The binder covered a surface of TsaE that runs from an exposed strand at the N-terminus, across the face of a β-sheet, to a patch of short helices and loops. The target, a tRNA threonylcarbamoyladenosine biosynthesis protein, came from Flavobacteriales.

Target sequence: MATLTELGRWSMQGLESLPEVARALGEALPHGGVVAIHGAMGAGKTTLVRQLLASWNVEEEGASPTFGLVHHHAVHREGGVQEVRHMDLYRLENEEEAERSGIAEMLTDGALNLVEWPERIPGLMPDDAWLIEMKVEADDSRTCILSQLRG

Starting 64-residue minibinder: LELDPDIDPDIREQILFVFRRKLRKSGLSPDDIEEPPPGLAVRYERIDGEVLYRMADGEIYRER

Computed backbone of the complex, before any changes:
């Protein structure tokens, strides 16, 4: 049986509140593994990722991602400089493509992976993934929920 | 357990995401399952301690 444990919940009137939410998330999230960022198009997922990276004092680099789906970042967190990857899997066709392109190996190599559109790779999500749910409400406010998966 | 048709959609989406992951990892199809193993259930613990379950019938139940 898989268990999701809710660790935090934030309501936001608009995206201007994301920096405060990202700071709280940035203190709670692990230093390695998978953070699945789930939510509809336009929910604020990419903005949240950018705010998370900013909360970790990301080093700015203009380098293009290796395969267009994975962006590599160097951040400053407790313990020194660390690699964080941002994966936007919207255009990923299937899990076999993730295997061939090296994404599957990246998910397990000890670096931290922030994964948008994780439903494209359900079989590759680890048993101890972290889950962030982003929802847009009818009045254009947002809800952000942090949960931890076990099993 | 009681059926909860009014569960928050954001919790429902998380539970569904994890349930689909479990089906994929198990190699099972919803069409091939009459009585799924207990390991396919998804338990959700809310921050206030309330517990919810998704069962193989696709319904979400609240623990009383």
């Amino acid at each position: 049986m898989a268990t999701l444990t809710e660790l935090g919940r934030w309501s936001m009137q608009g995206l201007e509140s994301l920096p405060e939410v990202a700071r709280a998330l940035g203190e709670a999230l692990p230093h390695g593994g998978v953070v699945a960022i789930h939510g509809a198009m336009g929910a604020g997922k990419t903005t949240l990722v950018r705010q998370l990276l900013a909360s970790w004092n990301v080093e700015e680099e203009g380098a293009s991602p290796t395969f267009g789906l994975v962006h590599h970042h160097a951040v400053h967190r407790e313990g020194g400089v660390q690699e964080v990857r941002h994966m936007d899997l919207y255009r990923l066709e299937n899990e076999e493509e993730a295997e061939r392109s090296g994404i599957a190996e990246m998910l397990t190599d000890g670096a931290l992976n922030l994964v948008e559109w994780p439903e494209r790779i359900p079989g590759l999500m680890p048993d101890d993934a972290w889950l962030i749910e982003m929802k847009v409400e009818a009045d254009d406010s947002r809800t952000c929920i942090l949960s931890q998966l076990r099993g | 357990l009681e059926l909860d048709p009014d569960i928050d959609p954001d919790i429902r989406e998380q539970i569904l995401f994890v349930f689909r992951r479990k089906l994929r990892k198990s190699g099972l199809s919803p069409d091939d399952i009459e009585e799924p193993p207990p390991g396919l259930a998804v338990r959700y613990e809310r921050i206030d301690g309330e517990v919810l379950y998704r069962m193989a019938d696709g319904e979400i139940y609240r623990e009383r």

The binder's first helix lay across the sheet and the neighbouring patch, while its first strand paired with target residues A2 to E6. Each variant was built on the running best and compared with it. All structures and binding effects here were computed, and however plausible, none was measured.

## Variant 1: D8→K/G39→M

The loop mutations D8→K/G39→M were expected to reduce affinity. Binder D8 had only grazed target R9, as binder G39 had target M1, and the variant could not be placed reliably. A lysine near an arginine may be repelled, and replacing glycine may strain a loop, but the two effects were not separated.

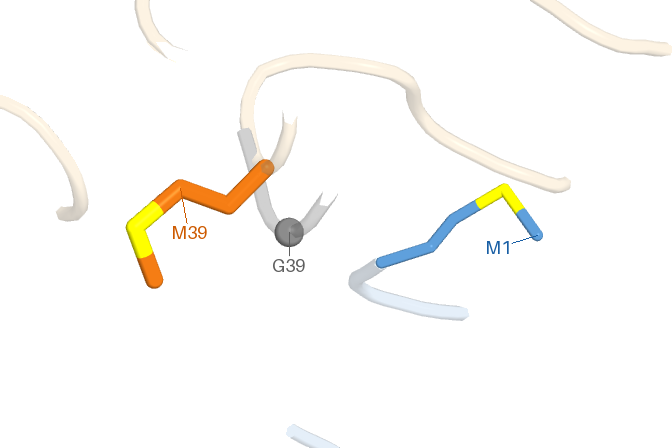
G39→M beside target M1, with the old side chain gray, the new one orange and target residues blue. Dashes in these pictures mark polar contacts in a single prediction; the text follows the consensus of the predictions, so the two can differ.

## Variant 2: K22→D

With K22→D in the first helix, the design was predicted to bind more tightly and became the running best. The lysine had brushed target M1 and A2, whereas the aspartate brushed only A2. Elsewhere, salt bridges appeared from binder D10 to target K135 and from binder E45 to target R150, while binder K25 and Y53 lost some packing. A negative charge may be more welcome near the target's positive amino terminus.

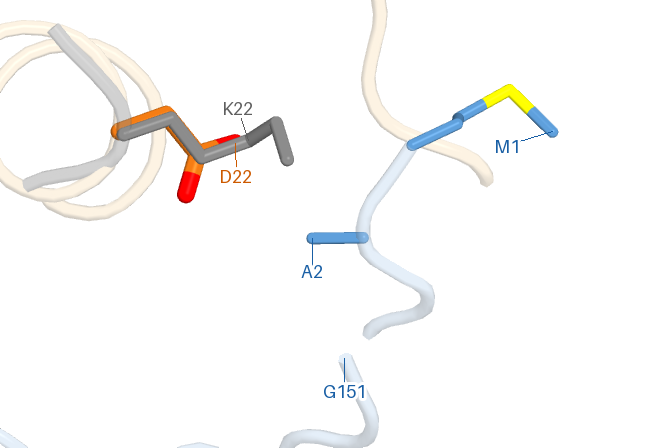
K22→D with target M1, A2 and G151.

## Variant 3: I11→S/E13→D/R21→A

The helix mutations I11→S/E13→D/R21→A were expected to reduce affinity sharply, and no dependable complex emerged. Binder I11 and E13 had been marginal contacts. Binder R21, however, had packed against target P122, M125 and L149, hydrogen-bonded to the backbone of M125, P126 and G151, and formed a salt bridge with D127. Alanine lacks that reach and polarity, making it the likeliest cause, though it was not tested alone.

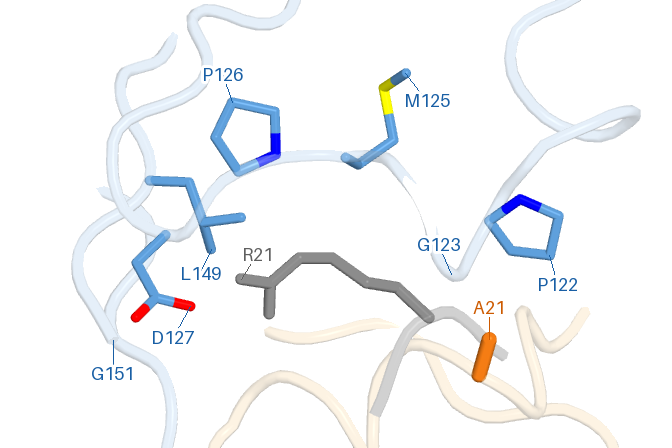
R21→A, laid onto the earlier design's pose, with target residues including P122, M125, D127 and L149.

## Variant 4: D10→T/R21→Q/D22→I

Predicted affinity was about unchanged by D10→T/R21→Q/D22→I, which was not kept. Binder T10 gave up salt bridges to target R9 and K135, but escaped the like charge of E137 and packed against E133, K135, T143 and I145. Binder Q21 still rested on target P122 and M125, without arginine's polar bonds, and binder I22 settled against target A2. Gains and losses may have cancelled.

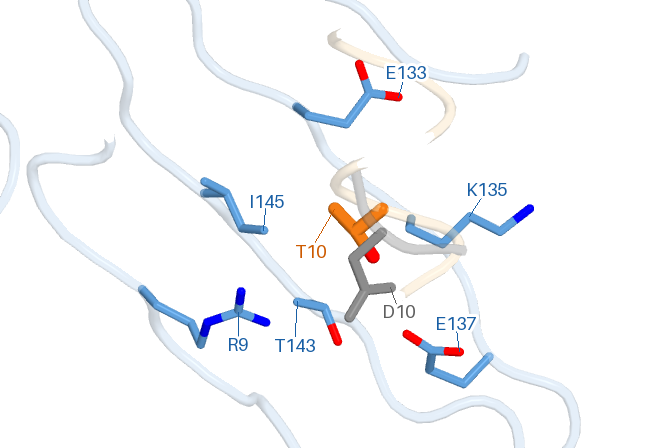
D10→T among target R9, E133, K135, E137, T143 and I145.

## Variant 5: R43→L

The strand variant R43→L was predicted to bind far more weakly. Binder R43 had lain against target M1 and T3 while its backbone paired with A2 and L4. With leucine, the binding mode became uncertain. Leucine can make the same backbone bonds, so the side chain probably mattered: a shorter, branched, nonpolar group may suit this exposed strand poorly.

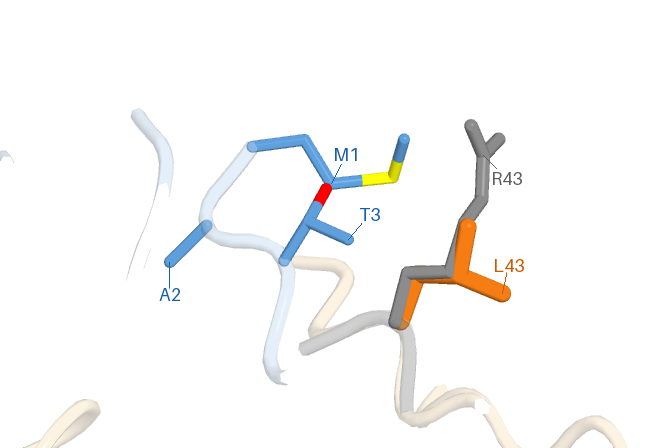
R43→L opposite target M1, A2 and T3.

## Variant 6: F17→S

F17→S, in the middle of the helix, was expected to reduce affinity greatly. The binder's phenyl ring had nestled among target H38, P118, E119, M125 and L131, and the serine variant found no convincing position. A small polar side chain would presumably leave this largely hydrophobic hollow unfilled.

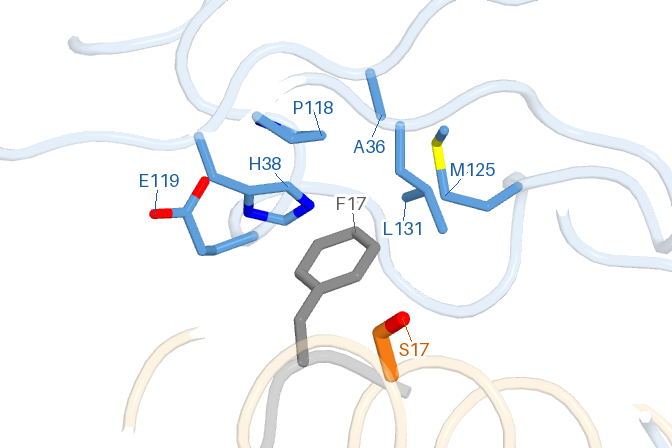
F17→S with target A36, H38, P118, E119, M125 and L131.

## Variant 7: R24→E/P30→V/V42→L

Much weaker binding was predicted for R24→E/P30→V/V42→L, with no trustworthy arrangement of the two chains. Binder R24 had formed a salt bridge with target E95 and leaned on P122 and G123. Binder P30 also met target P122, while binder V42 hardly reached the target. Placing glutamate beside target E95 plausibly turned attraction into repulsion, although the other mutations may have contributed.

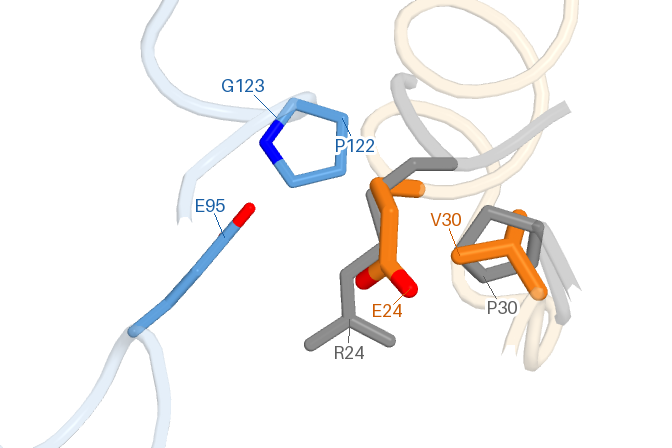
R24→E and P30→V near target E95, P122 and G123.

## Variant 8: D10→W/V18→M/P30→F

Together, D10→W/V18→M/P30→F were expected to reduce affinity substantially. Binder D10 had paired with target R9 and K135, binder V18 had touched target L149, and binder P30 had sat against target P122. Every replacement was larger, so crowding is a reasonable guess, but the modelled complex was too uncertain to show it.

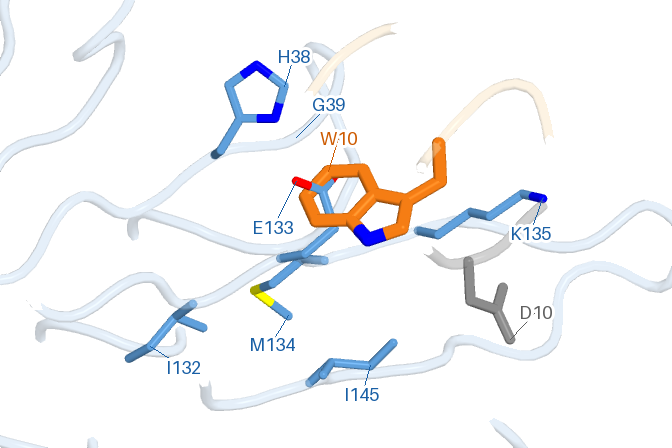
D10→W, laid onto the earlier design's pose, with target residues including H38, E133, K135 and I145.

## Variant 9: R21→H

Carrying R21→H alone, the binder was predicted to bind much more weakly and had no well-defined placement. Histidine, shorter and mostly neutral, probably could not reproduce arginine's bonds to target D127 and the nearby backbone. Yet glutamine had lost those bonds in variant 4 with no net predicted cost. Either its companion mutations compensated, or a flexible chain fits here better than a ring.

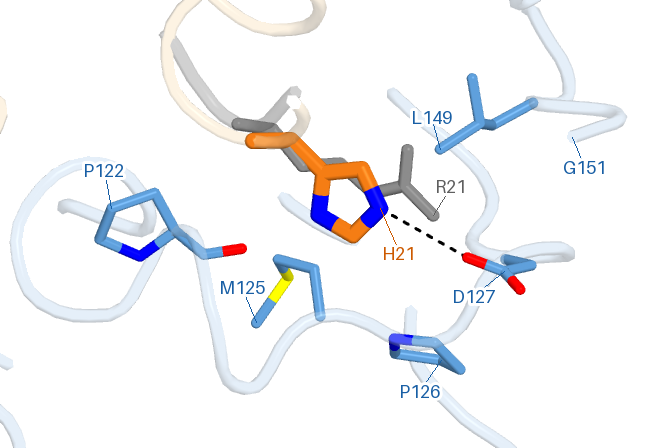
R21→H with target P122, M125, P126, D127, L149 and G151.

## Variant 10: E13→Y

The helix mutation E13→Y was expected to reduce affinity by a wide margin. Glutamate had scarcely reached target H38 and E133, whereas tyrosine packed against both. Meanwhile, binder F17 lost target H38 and picked up P122. The new ring may have nudged its neighbour out of a better position, costing more than the added packing was worth.

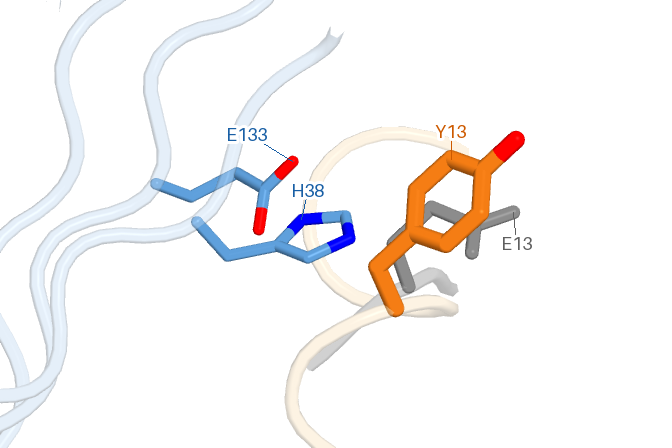
E13→Y beside target H38 and E133.

## Variant 11: D10→S/I11→V

D10→S/I11→V was expected to enhance affinity, and both mutations were carried forward. Binder S10 stayed against target I145, shedding the salt bridges to R9 and K135 along with the unfavorable approach to E137. Binder V11 lightly touched target E6, R9 and I145, and binder P9 regained contact with target K135. A small neutral residue may suit this patch of mixed charges, though neither mutation can take sole credit.

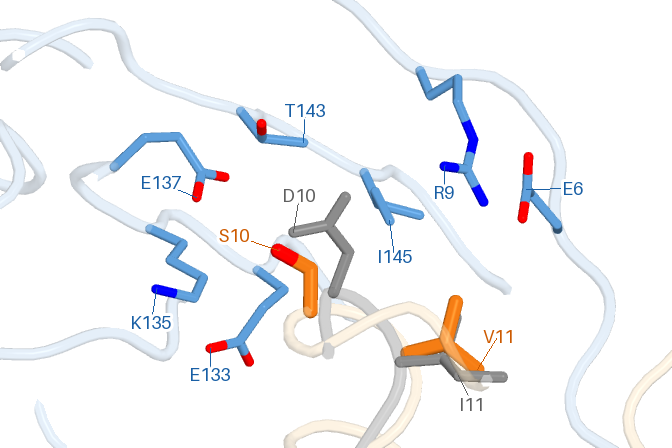
D10→S/I11→V with target residues including R9, K135, E137 and I145.

## Variant 12: A41→G

A41→G left predicted affinity essentially the same, so the running best kept alanine. Just before the binder's first strand, alanine had rested on target M1, while glycine made a backbone hydrogen bond with target A2 instead. The exchange appears to have been roughly even.

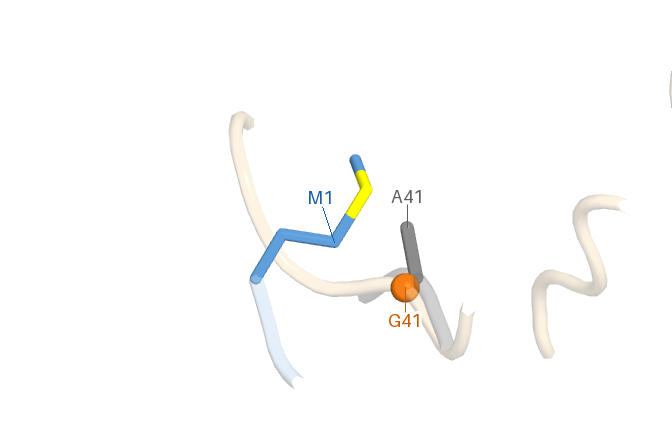
A41→G next to target M1.

## Variant 13: E13→Y

When E13→Y was tried on the binder now carrying S10 and V11, it was predicted to bind far more weakly. Glutamate's contact with target E133 gave way to tyrosine's with H38. Binder F17 again traded target H38 for P122, and binder S10 lost target I145. The repeat supports the idea that the binder's two rings competed for target H38.

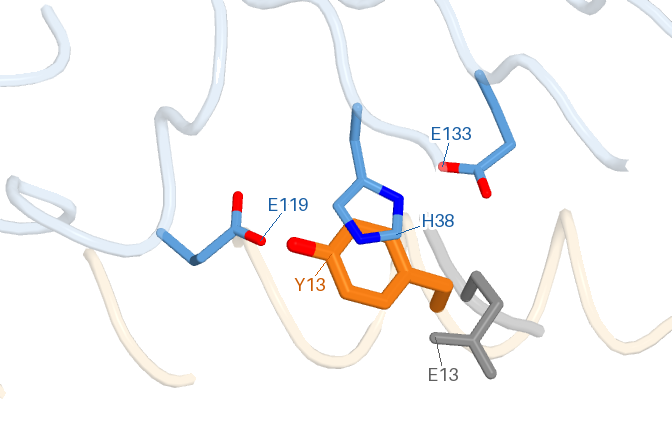
E13→Y with target H38, E119 and E133.

## Variant 14: I15→M

Tighter binding was predicted for I15→M, which joined the running best. Both side chains only skimmed target L4, so direct contact does not explain the result. Elsewhere, binder Q14 gained a hydrogen bond to the backbone of target I145, and binder I47 and Y53 met target E6 and M1 respectively, while binder E45 lost packing against target T5. Methionine may have let the helix and strands settle differently.

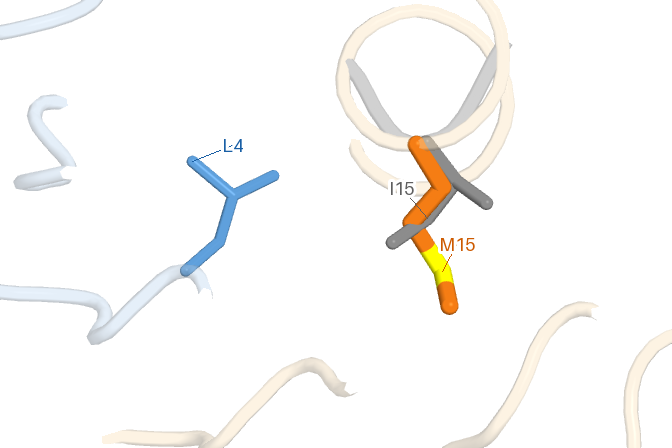
I15→M near target L4.

## Variant 15: I7→V/S29→D/E50→T

The combination I7→V/S29→D/E50→T was expected to enhance affinity and was retained. These positions, in the binder's loops and second strand, made no lasting contact with the target before or after. Binder E13 came to rest against target E133 despite their like charges. The contacts offer no clear reason for the gain.

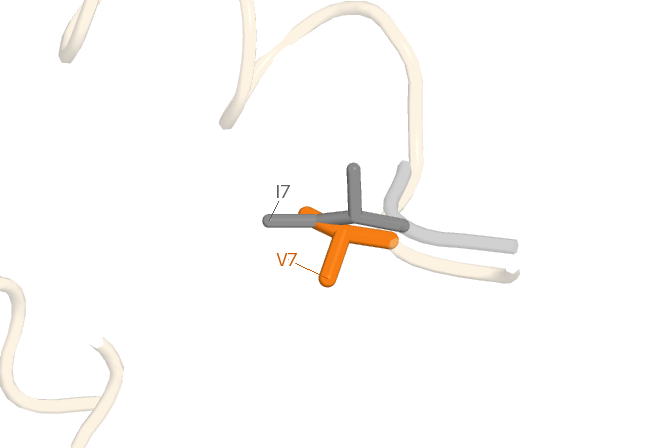
I7→V, with no target residue close enough to be drawn.

## Variant 16: R43→Y

With R43→Y, the design was predicted to bind more weakly. Tyrosine preserved the packing against target M1 and T3 and the backbone pairing with A2 and L4. The losses lay elsewhere: binder K25's hydrogen bond to target M125, and the packing of binder E13 and A41 against target E133 and M1. Like leucine, tyrosine may be a poorer fit than long, flexible arginine.

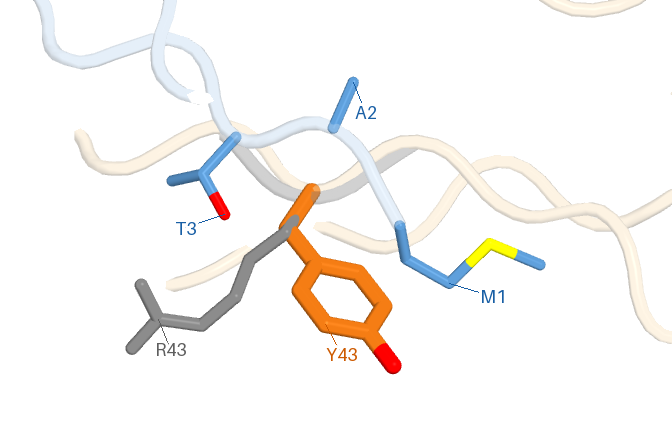
R43→Y opposite target M1, A2 and T3.

## Variant 17: V42→F

V42→F, in the binder's first strand, was expected to reduce affinity severely. Valine had only glanced off target M1, A2 and L4, while phenylalanine pressed against A2. Binder V18 lost target L4, and binder Q14 exchanged its hydrogen bond to target I145 for packing against L4, L131 and I145. The bulky ring may have disturbed the seating of the helix.

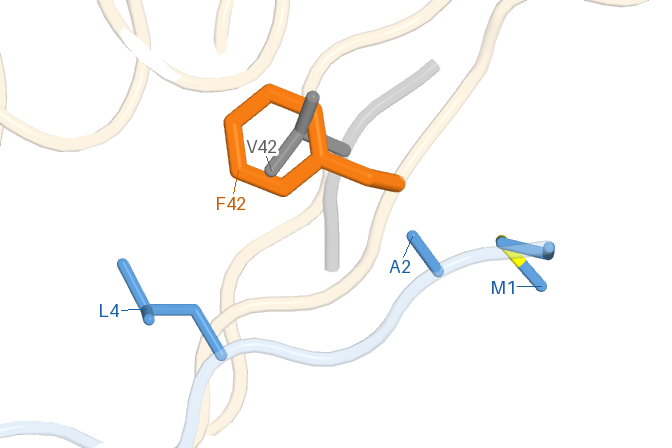
V42→F with target M1, A2 and L4.

## The resulting design

The best design overall was variant 15, carrying I7→V/D10→S/I11→V/I15→M/K22→D/S29→D/E50→T. It was predicted to bind far more tightly than the start.

Its sequence: LELDPDVDPSVREQMLFVFRRDLRKSGLDPDDIEEPPPGLAVRYERIDGTVLYRMADGEIYRER

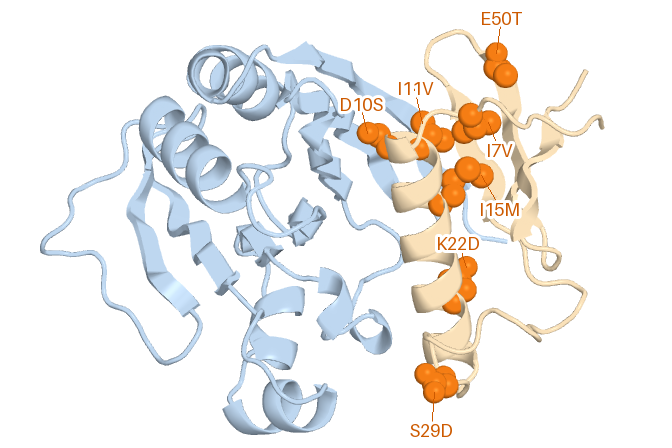
The final complex, with the target pale blue, the binder pale orange and side chains that differ from the start as orange spheres.

## What this target wants

The predictions favored a helix anchored by binder F17, an aromatic ring among target H38, P118, M125 and L131, and by binder R21, a long positive side chain reaching target D127 and the surrounding backbone. Glutamine at binder position 21 was tolerated in one combination. In support, binder R24 paired with target E95, polar binder Q14 hydrogen-bonded to target I145 and S147, and compact binder V18 covered target L4 and L149.

The other anchor was binder strand R43 to E45, paired backbone to backbone with the target's N-terminal strand, with arginine preferred at 43 and valine over phenylalanine at 42. Predicted gains came from around these anchors: aspartate at binder position 22, methionine at 15, serine at 10 together with valine at 11, and a group of mutations away from the interface.

The predictions argued against serine at binder position 17, histidine at 21, leucine or tyrosine at 43, and added rings at 13 or 42. Less certainly, since these mutations came in combinations, they also disfavored alanine at 21, a negative charge at 24 and extra bulk at 10, 18 and 30.